A tryptophan beside a phenylalanine, in a loop near the end of the chain, is the landmark of this binding site. The target is an ankyrin repeat domain-containing protein from Gammaproteobacteria, possibly a single domain of it, and the binder is a nanobody. All structures and effects here come from computation, not experiment.

Target sequence: MMNDEIEHNYQFERLLTAVLDEPEKVPAIVSEDRSILEERNCCDETALHWLAIENQLEGIALLRGLGAKISPWAIAHAIEAGSLDAVALMLELGGEPELEVCKKYLENRFWKLTKNQKRLVRSYFKQYGYEI

Starting nanobody: EVQLVESGGGLVQPGGSLRLSCAASGGTFSIYRMGWFRQAPGKEREFVAAILIRSGSTAYADSVKGRFTISADNSKNTAYLQMNSLKPEDTAVYYCAKPRANDSWDWGQGTLVTVSS

Structure prediction before any mutation:
Amino acid sequence: MMNDEIEHNYQFERLLTAVLDEPEKVPAIVSEDRSILEERNCCDETALHWLAIENQLEGIALLRGLGAKISPWAIAHAIEAGSLDAVALMLELGGEPELEVCKKYLENRFWKLTKNQKRLVRSYFKQYGYEI
Amino acid sequence: EVQLVESGGGLVQPGGSLRLSCAASGGTFSIYRMGWFRQAPGKEREFVAAILIRSGSTAYADSVKGRFTISADNSKNTAYLQMNSLKPEDTAVYYCAKPRANDSWDWGQGTLVTVSS
Repeated sequence: MMNDEIEHNYQFERLLTAVLDEPEKVPAIVSEDRSILEERNCCDETALHWLAIENQLEGIALLRGLGAKISPWAIAHAIEAGSLDAVALMLELGGEPELEVCKKYLENRFWKLTKNQKRLVRSYFKQYGYEI
Repeated sequence: EVQLVESGGGLVQPGGSLRLSCAASGGTFSIYRMGWFRQAPGKEREFVAAILIRSGSTAYADSVKGRFTISADNSKNTAYLQMNSLKPEDTAVYYCAKPRANDSWDWGQGTLVTVSS
């Protein structure tokens, strides 16, 4: 059997590269095969998930507008990475967070958030009906 | 499957320097976020440093901040940990790691760093 992980990763990278370097081509790429929106890399992450970690707001909005799903882990990992604008955007766009992981990442993670940043994240969550 | 291979560990005197490397291999996979953890004898594995490869954003444990520098060469799928002003308490097995899409990490086999006079 062919190694599907390599093919899925190739499709993930094809989409991600287009979003970053040639975003005008992305609608055509998705039109060819919509399943590319959910292709995953070697770490089991979609392109939108990757863009969230890297705080790439235009890419998140582009892919979401084309029907990409917002993984609960994308929100948690954006908190972990300090990509707070991406957190706000994903919640605005209807992303559903994994609350227990988000609580954990807000307090005990690698990128140190200030008290004001933590309050801001909690405010974002409360605005959309979540409590962390 | 992507495999992580650490190198550069060894014995060094206090105040010395070492540079650890972590290479990702096993295909044309891109690594977008990497970290370093360490485990001293009898202790739990602890976070040392992490980097977002595209933006270059970094994070450090308080115990190493100002002494260690994480960097990456995206063209080589390699992360580095420059360790300066080493102390005996930095003695540990150092692991590089890549995240998963959940609350877990894929680990390398580790490289031993011993800081002793």

Numbering runs sequentially along each chain, without an antibody scheme. That tryptophan, target W111, initially meets the binder's CDR2 loop. CDR1 lies against target E13, C42, C43 and W50, while CDR3 reaches target W73, K104 and Y105. Each round edits the working design, the best binder so far, and is compared with it.

Round 1. What does F to S at position 29, in CDR1, do?

Prediction: Binding is about unchanged, and the edit is set aside. The phenylalanine rests on target E5, I6, N9 and C42. Serine instead hydrogen-bonds to target E13, and binder T28 gains a bond to target N9, so polar contacts may offset the lost packing.

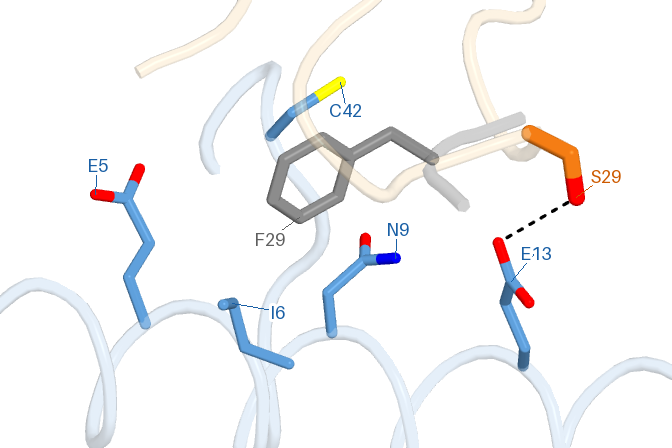
F to S at position 29 near target E5, I6, N9, E13 and C42, with the old side chain gray, the new one orange and target residues blue. Throughout, dashed lines are the polar contacts of just the one model drawn; some don't hold up in repeat predictions, and the text doesn't count them.

Round 2. How about F to H at position 29?

Prediction: Affinity is probably lower, so the starting design stays. Histidine leaves the phenylalanine's patch to lie on target E13 and L16 and hydrogen-bond to T17. Binder S30 and N102 lose backbone bonds to target E13 and H77, which may outweigh that gain.

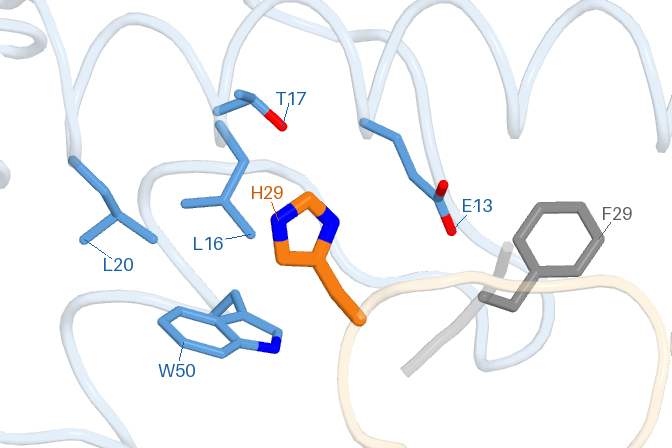
F to H at position 29 near target E13, L16 and T17, with the old binder laid onto the new pose.

Round 3. What follows from Y to P at position 32 (CDR1), S to N at 57 (CDR2), and P to G at 99 and N to D at 102 (CDR3)?

Prediction: Binding is stronger, and all four edits enter the working design. Proline gives up the tyrosine's contact with target C43 and hydrogen bond to E45, but nestles against E45, W50 and I53. Binder S30 gains backbone bonds to target N41 and W50. Binder N57 bonds to target W111 through the backbone, G99 only grazes the target, and D102 keeps its predecessor's contacts. This round cannot apportion the credit.

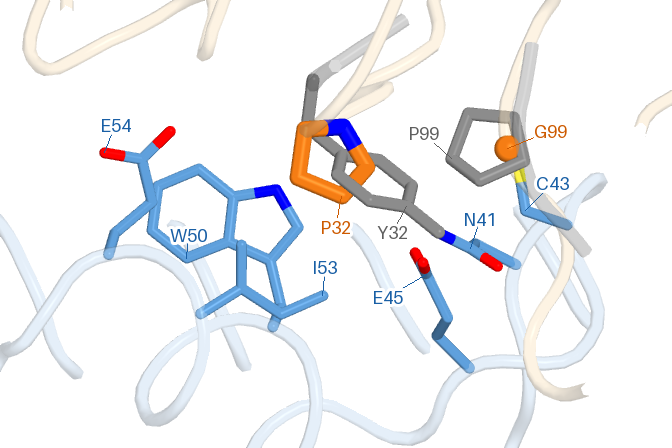
Y to P at position 32 and P to G at 99, with target C43, E45, W50 and I53.

Round 4. What about P to R at position 32 together with three CDR2 edits, A to I at 50, L to M at 52 and R to P at 54?

Prediction: The calculation strongly disfavors the set, and it is dropped. Binder R32 forms salt bridges with target E45 and E54, and I50 adds contact with target F110. However, binder M52 loses target A81, while P54 loses target L20, W50 and the backbone bond to E54. Proline has no amide hydrogen to donate, making it one plausible culprit.

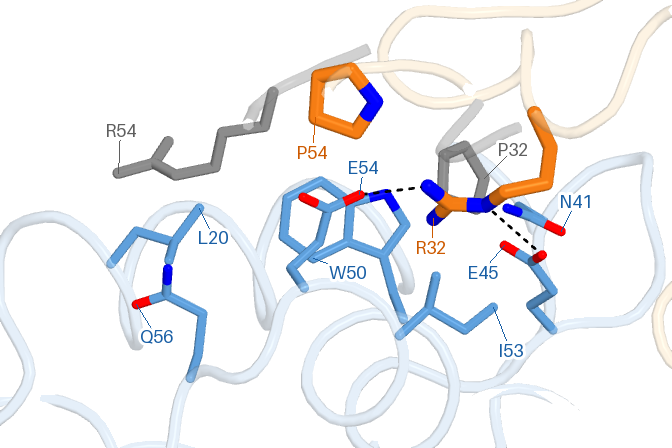
P to R at position 32 and R to P at 54, with target L20, E45, W50 and E54.

Round 5. How does the binder fare with F to P at position 29, A to S at 50, D to E at 102 and D to P at 103?

Prediction: Affinity is much lower, and none is kept. Binder P29 trades target N9 for E13, S50 still touches target W111, and E102 has little hold on target W73 and H77. In CDR3, P103 forfeits the aspartate's salt bridges to target K104 and R109 and its hydrogen bond to Y105. Losing that charge pairing may matter, though it is not tested alone.

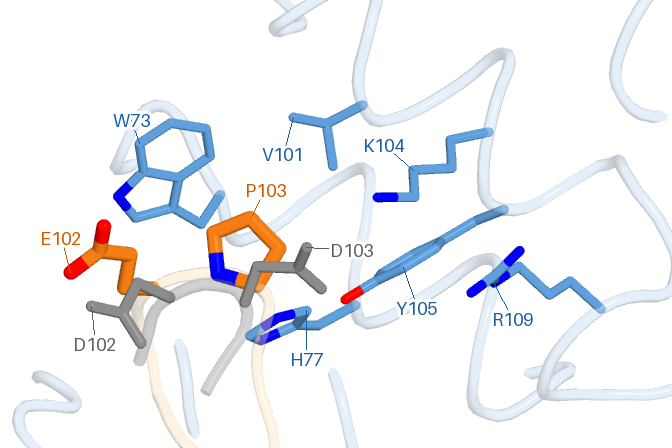
D to P at position 103 and D to E at 102, with target W73, H77, K104, Y105 and R109.

Round 6. What is the effect of R to G at position 100, in CDR3?

Prediction: The edit is expected to reduce affinity sharply, so arginine stays. It only brushes target C42 through E45 and H77, and glycine's contacts are similarly faint, although binder K98 loses target C42. These contacts do not explain the size of the drop. Arginine may steady the loop or complement the acidic surroundings.

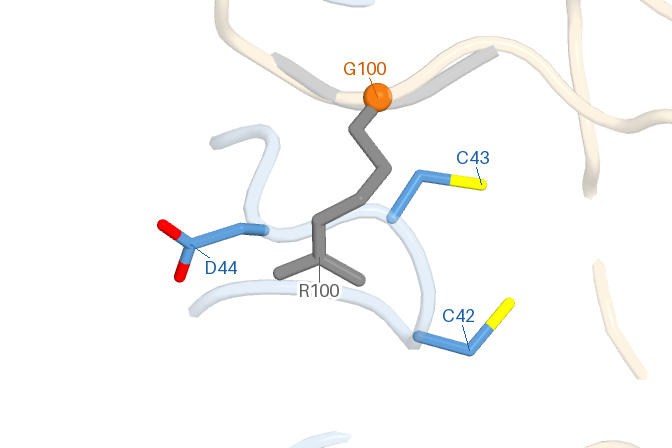
R to G at position 100, with target C42, C43 and D44.

Round 7. What comes of F to L at position 29, S to E at 30, R to K at 54 and S to N at 55?

Prediction: Binding is far weaker, and the working design stands. Binder L29 moves from target N9 and C42 to E13, while E30 loses the serine's bonds to target E13 and N41. In CDR2, K54 loses target L20, and both K54 and N55 give up hydrogen bonds to target E54. Weaker anchoring of both loops is a plausible cause.

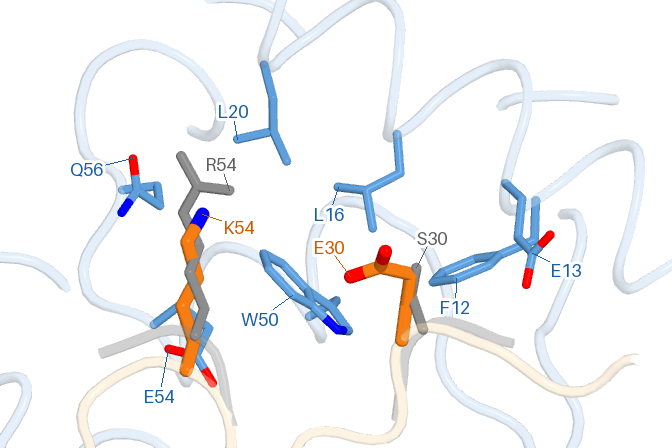
S to E at position 30 and R to K at 54, with target E13, L16, L20, W50 and E54.

Round 8. And S to D at position 30, by itself?

Prediction: This is expected to hurt greatly and is discarded. Serine hydrogen-bonds to target E13, whereas aspartate loses that bonding and puts a negative charge beside the glutamate's own. Repulsion likely contributes, and binder R54 also loses its backbone bond to target E54.

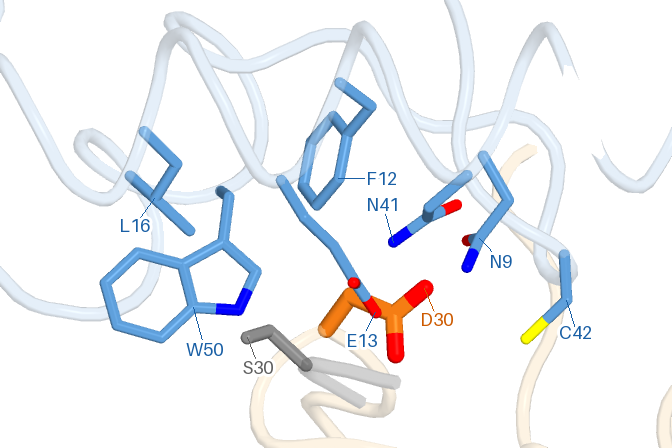
S to D at position 30, with target E13, N41 and W50.

Round 9. What happens with P to Y at position 32 and N to S at 57, both starting residues?

Prediction: Affinity is lower, so neither is restored. The pose shifts, and tyrosine leaves the proline's contacts with target E45 and W50 to reach H77, E80 and A81. Binder S57 touches target W111 without the backbone bond, and binder F29 loses target N9 and C42. The tyrosine's new hydrogen bonds to target H77 and E80 apparently do not compensate.

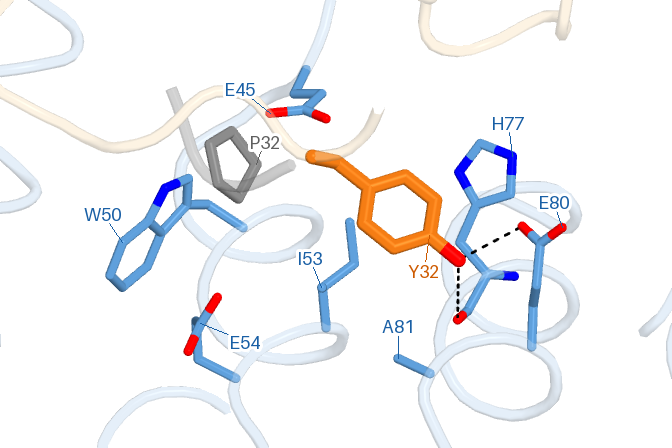
P to Y at position 32, with target E45, W50, H77, E80 and A81.

Round 10. How does F to S at position 29 fare in the current working design?

Prediction: The calculation favors it, and it is carried forward. Where phenylalanine only leans on target N9 and C42, serine hydrogen-bonds to N9 and the backbone of C42. In round 1 it bonded to target E13 instead, suggesting that its value depends on how the rest of the binder positions CDR1.

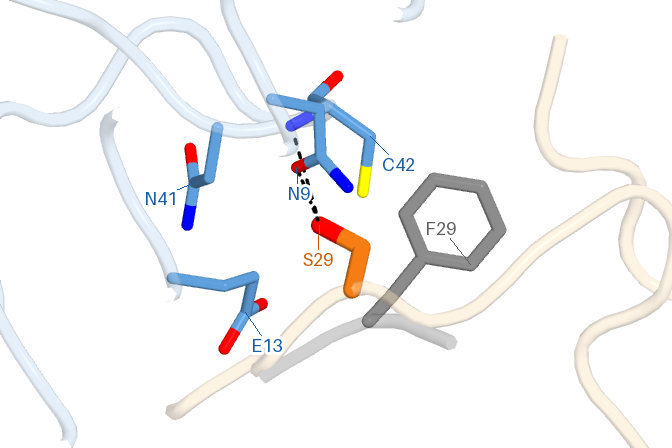
F to S at position 29, with target N9, E13, N41 and C42.

Round 11. What does S to I at position 30 bring?

Prediction: Binding is weaker, and serine remains. Isoleucine keeps the backbone bonds and adds packing on target L16, but its side chain cannot hydrogen-bond to target E13. Binder S29 and K98 also lose their bonds to the backbone of target C42. Together with the acidic replacements, this suggests that a small hydroxyl group suits the position.

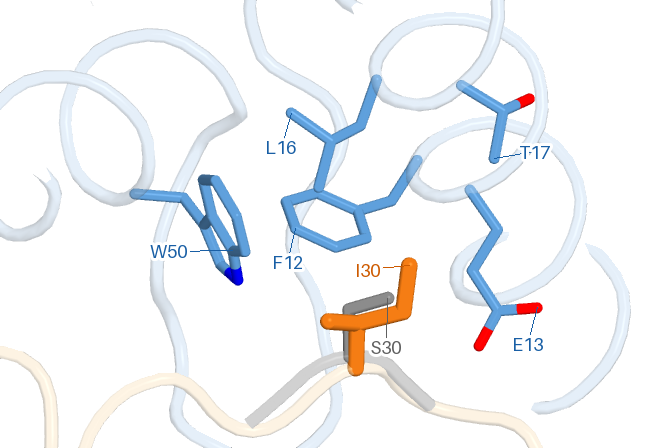
S to I at position 30, with target E13, L16 and W50.

Round 12. What about P to Y at position 32 on its own?

Prediction: Affinity is far lower, so proline is retained. Tyrosine again abandons target E45 and W50, touching I53 and H77, and binder S29 loses its hold on target C42. This isolated edit supports a role for proline in round 3, perhaps through a compact fit that shapes CDR1.

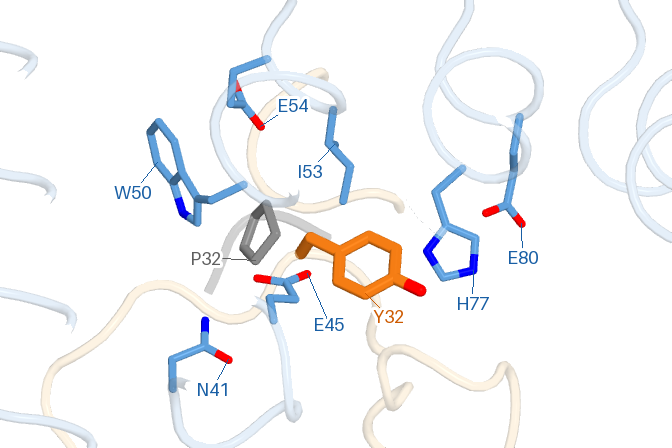
P to Y at position 32, with target E45, W50, I53 and H77.

Round 13. How does L to W at position 52 affect binding?

Prediction: It is strongly disfavored and left out. Tryptophan keeps the leucine's contacts with target A81 and W111 and adds I53, H77 and E80. Yet binder T28 and S29 lose their bonds to target N9, and S29 its bond to target C42. The large ring may disturb how the whole binder sits.

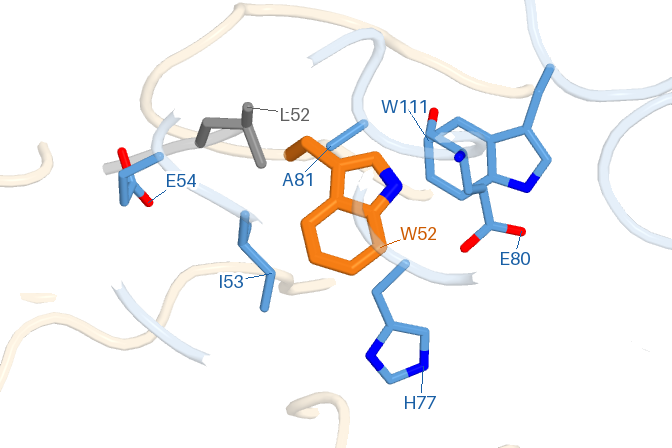
L to W at position 52, with target I53, H77, E80, A81 and W111.

Round 14. What results from L to F at position 52 with N to Y at 57?

Prediction: Affinity is much the same, and the pair is not adopted. Binder F52 adds target I53 and E80. Binder Y57 replaces hydrogen bonds to target A81 and W111 with packing, and bonds to the backbone of target K112. Meanwhile, binder S29 moves from target C42 toward E13, so gains and losses may cancel.

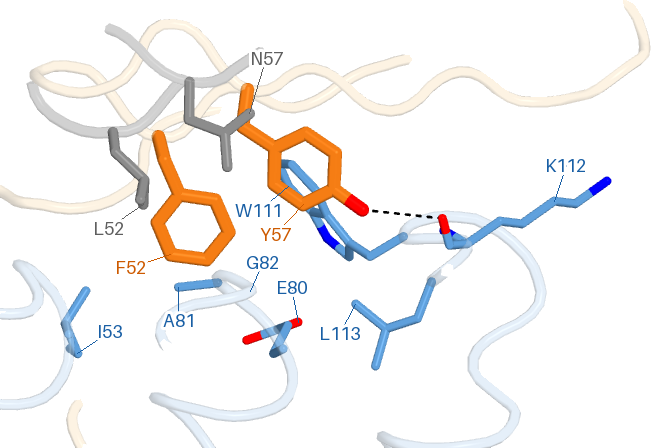
L to F at position 52 and N to Y at 57, with target I53, E80, A81, W111 and K112.

Round 15. What do I to F at position 31, in CDR1, and R to Y at 54 do?

Prediction: They are expected to enhance affinity, and both join the working design. Binder F31 covers target C42 and C43, as isoleucine did. Binder Y54 preserves the arginine's packing on target L20, W50 and E54 and its backbone bond to E54, and adds Q56. Aromatic rings may fit these partly nonpolar surfaces better, but their separate contributions are unknown.

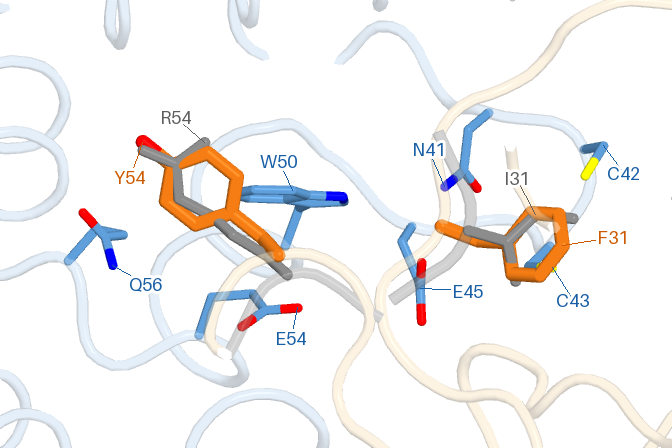
R to Y at position 54 and I to F at 31, with target C42, C43, W50, E54 and Q56.

Round 16. What is the effect of I to T at position 51, in CDR2?

Prediction: Binding is essentially unaltered, and isoleucine stays. Both residues scarcely reach target W111, which probably leaves the interface little to gain or lose.

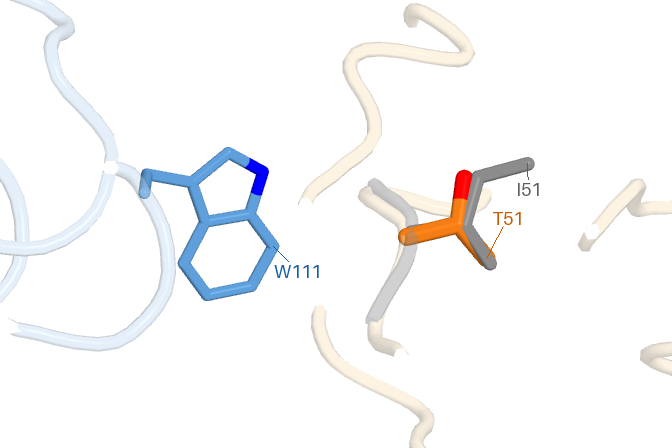
I to T at position 51, with target W111.

The best design overall comes from round 15 and also carries the edits of rounds 3 and 10. Its modelled interface is confident, and its predicted binding is far stronger than that of the start.

Final nanobody: EVQLVESGGGLVQPGGSLRLSCAASGGTSSFPRMGWFRQAPGKEREFVAAILIYSGNTAYADSVKGRFTISADNSKNTAYLQMNSLKPEDTAVYYCAKGRADDSWDWGQGTLVTVSS

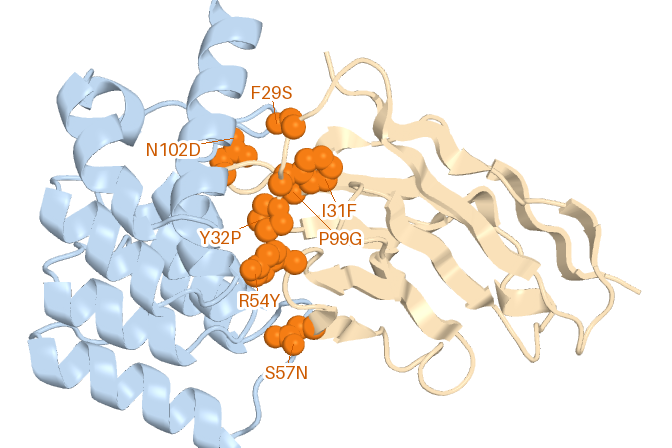
The whole final complex, with the target pale blue, the binder pale orange and side chains that differ from the start as orange spheres.

For this target, the predictions favor small polar residues at binder positions 29 and 30, with serines bonding to target N9, C42 and E13, and a compact proline at 32 against target E45, W50 and I53. They favor aromatics at binder 31 and 54 as a pair, covering target C42 and C43 and the surface around L20 and W50, and they favor keeping arginine at binder 100.

The favored design also holds target F110 and W111 with nonpolar binder residues F37, F47, A50, L52, A59 and W105. Binder S55 hydrogen-bonds to target E54, binder R33 pairs with target E45 and E80, and binder D103 with target K104, though none of these three is edited alone. The calculation disfavors aspartate or isoleucine at binder 30, tyrosine at 32, tryptophan at 52, glycine at 100, and the combinations containing proline at 54 or 103. Extra contacts at one position tend not to raise predicted affinity when CDR1 loses its hydrogen bonds to target N9 or C42.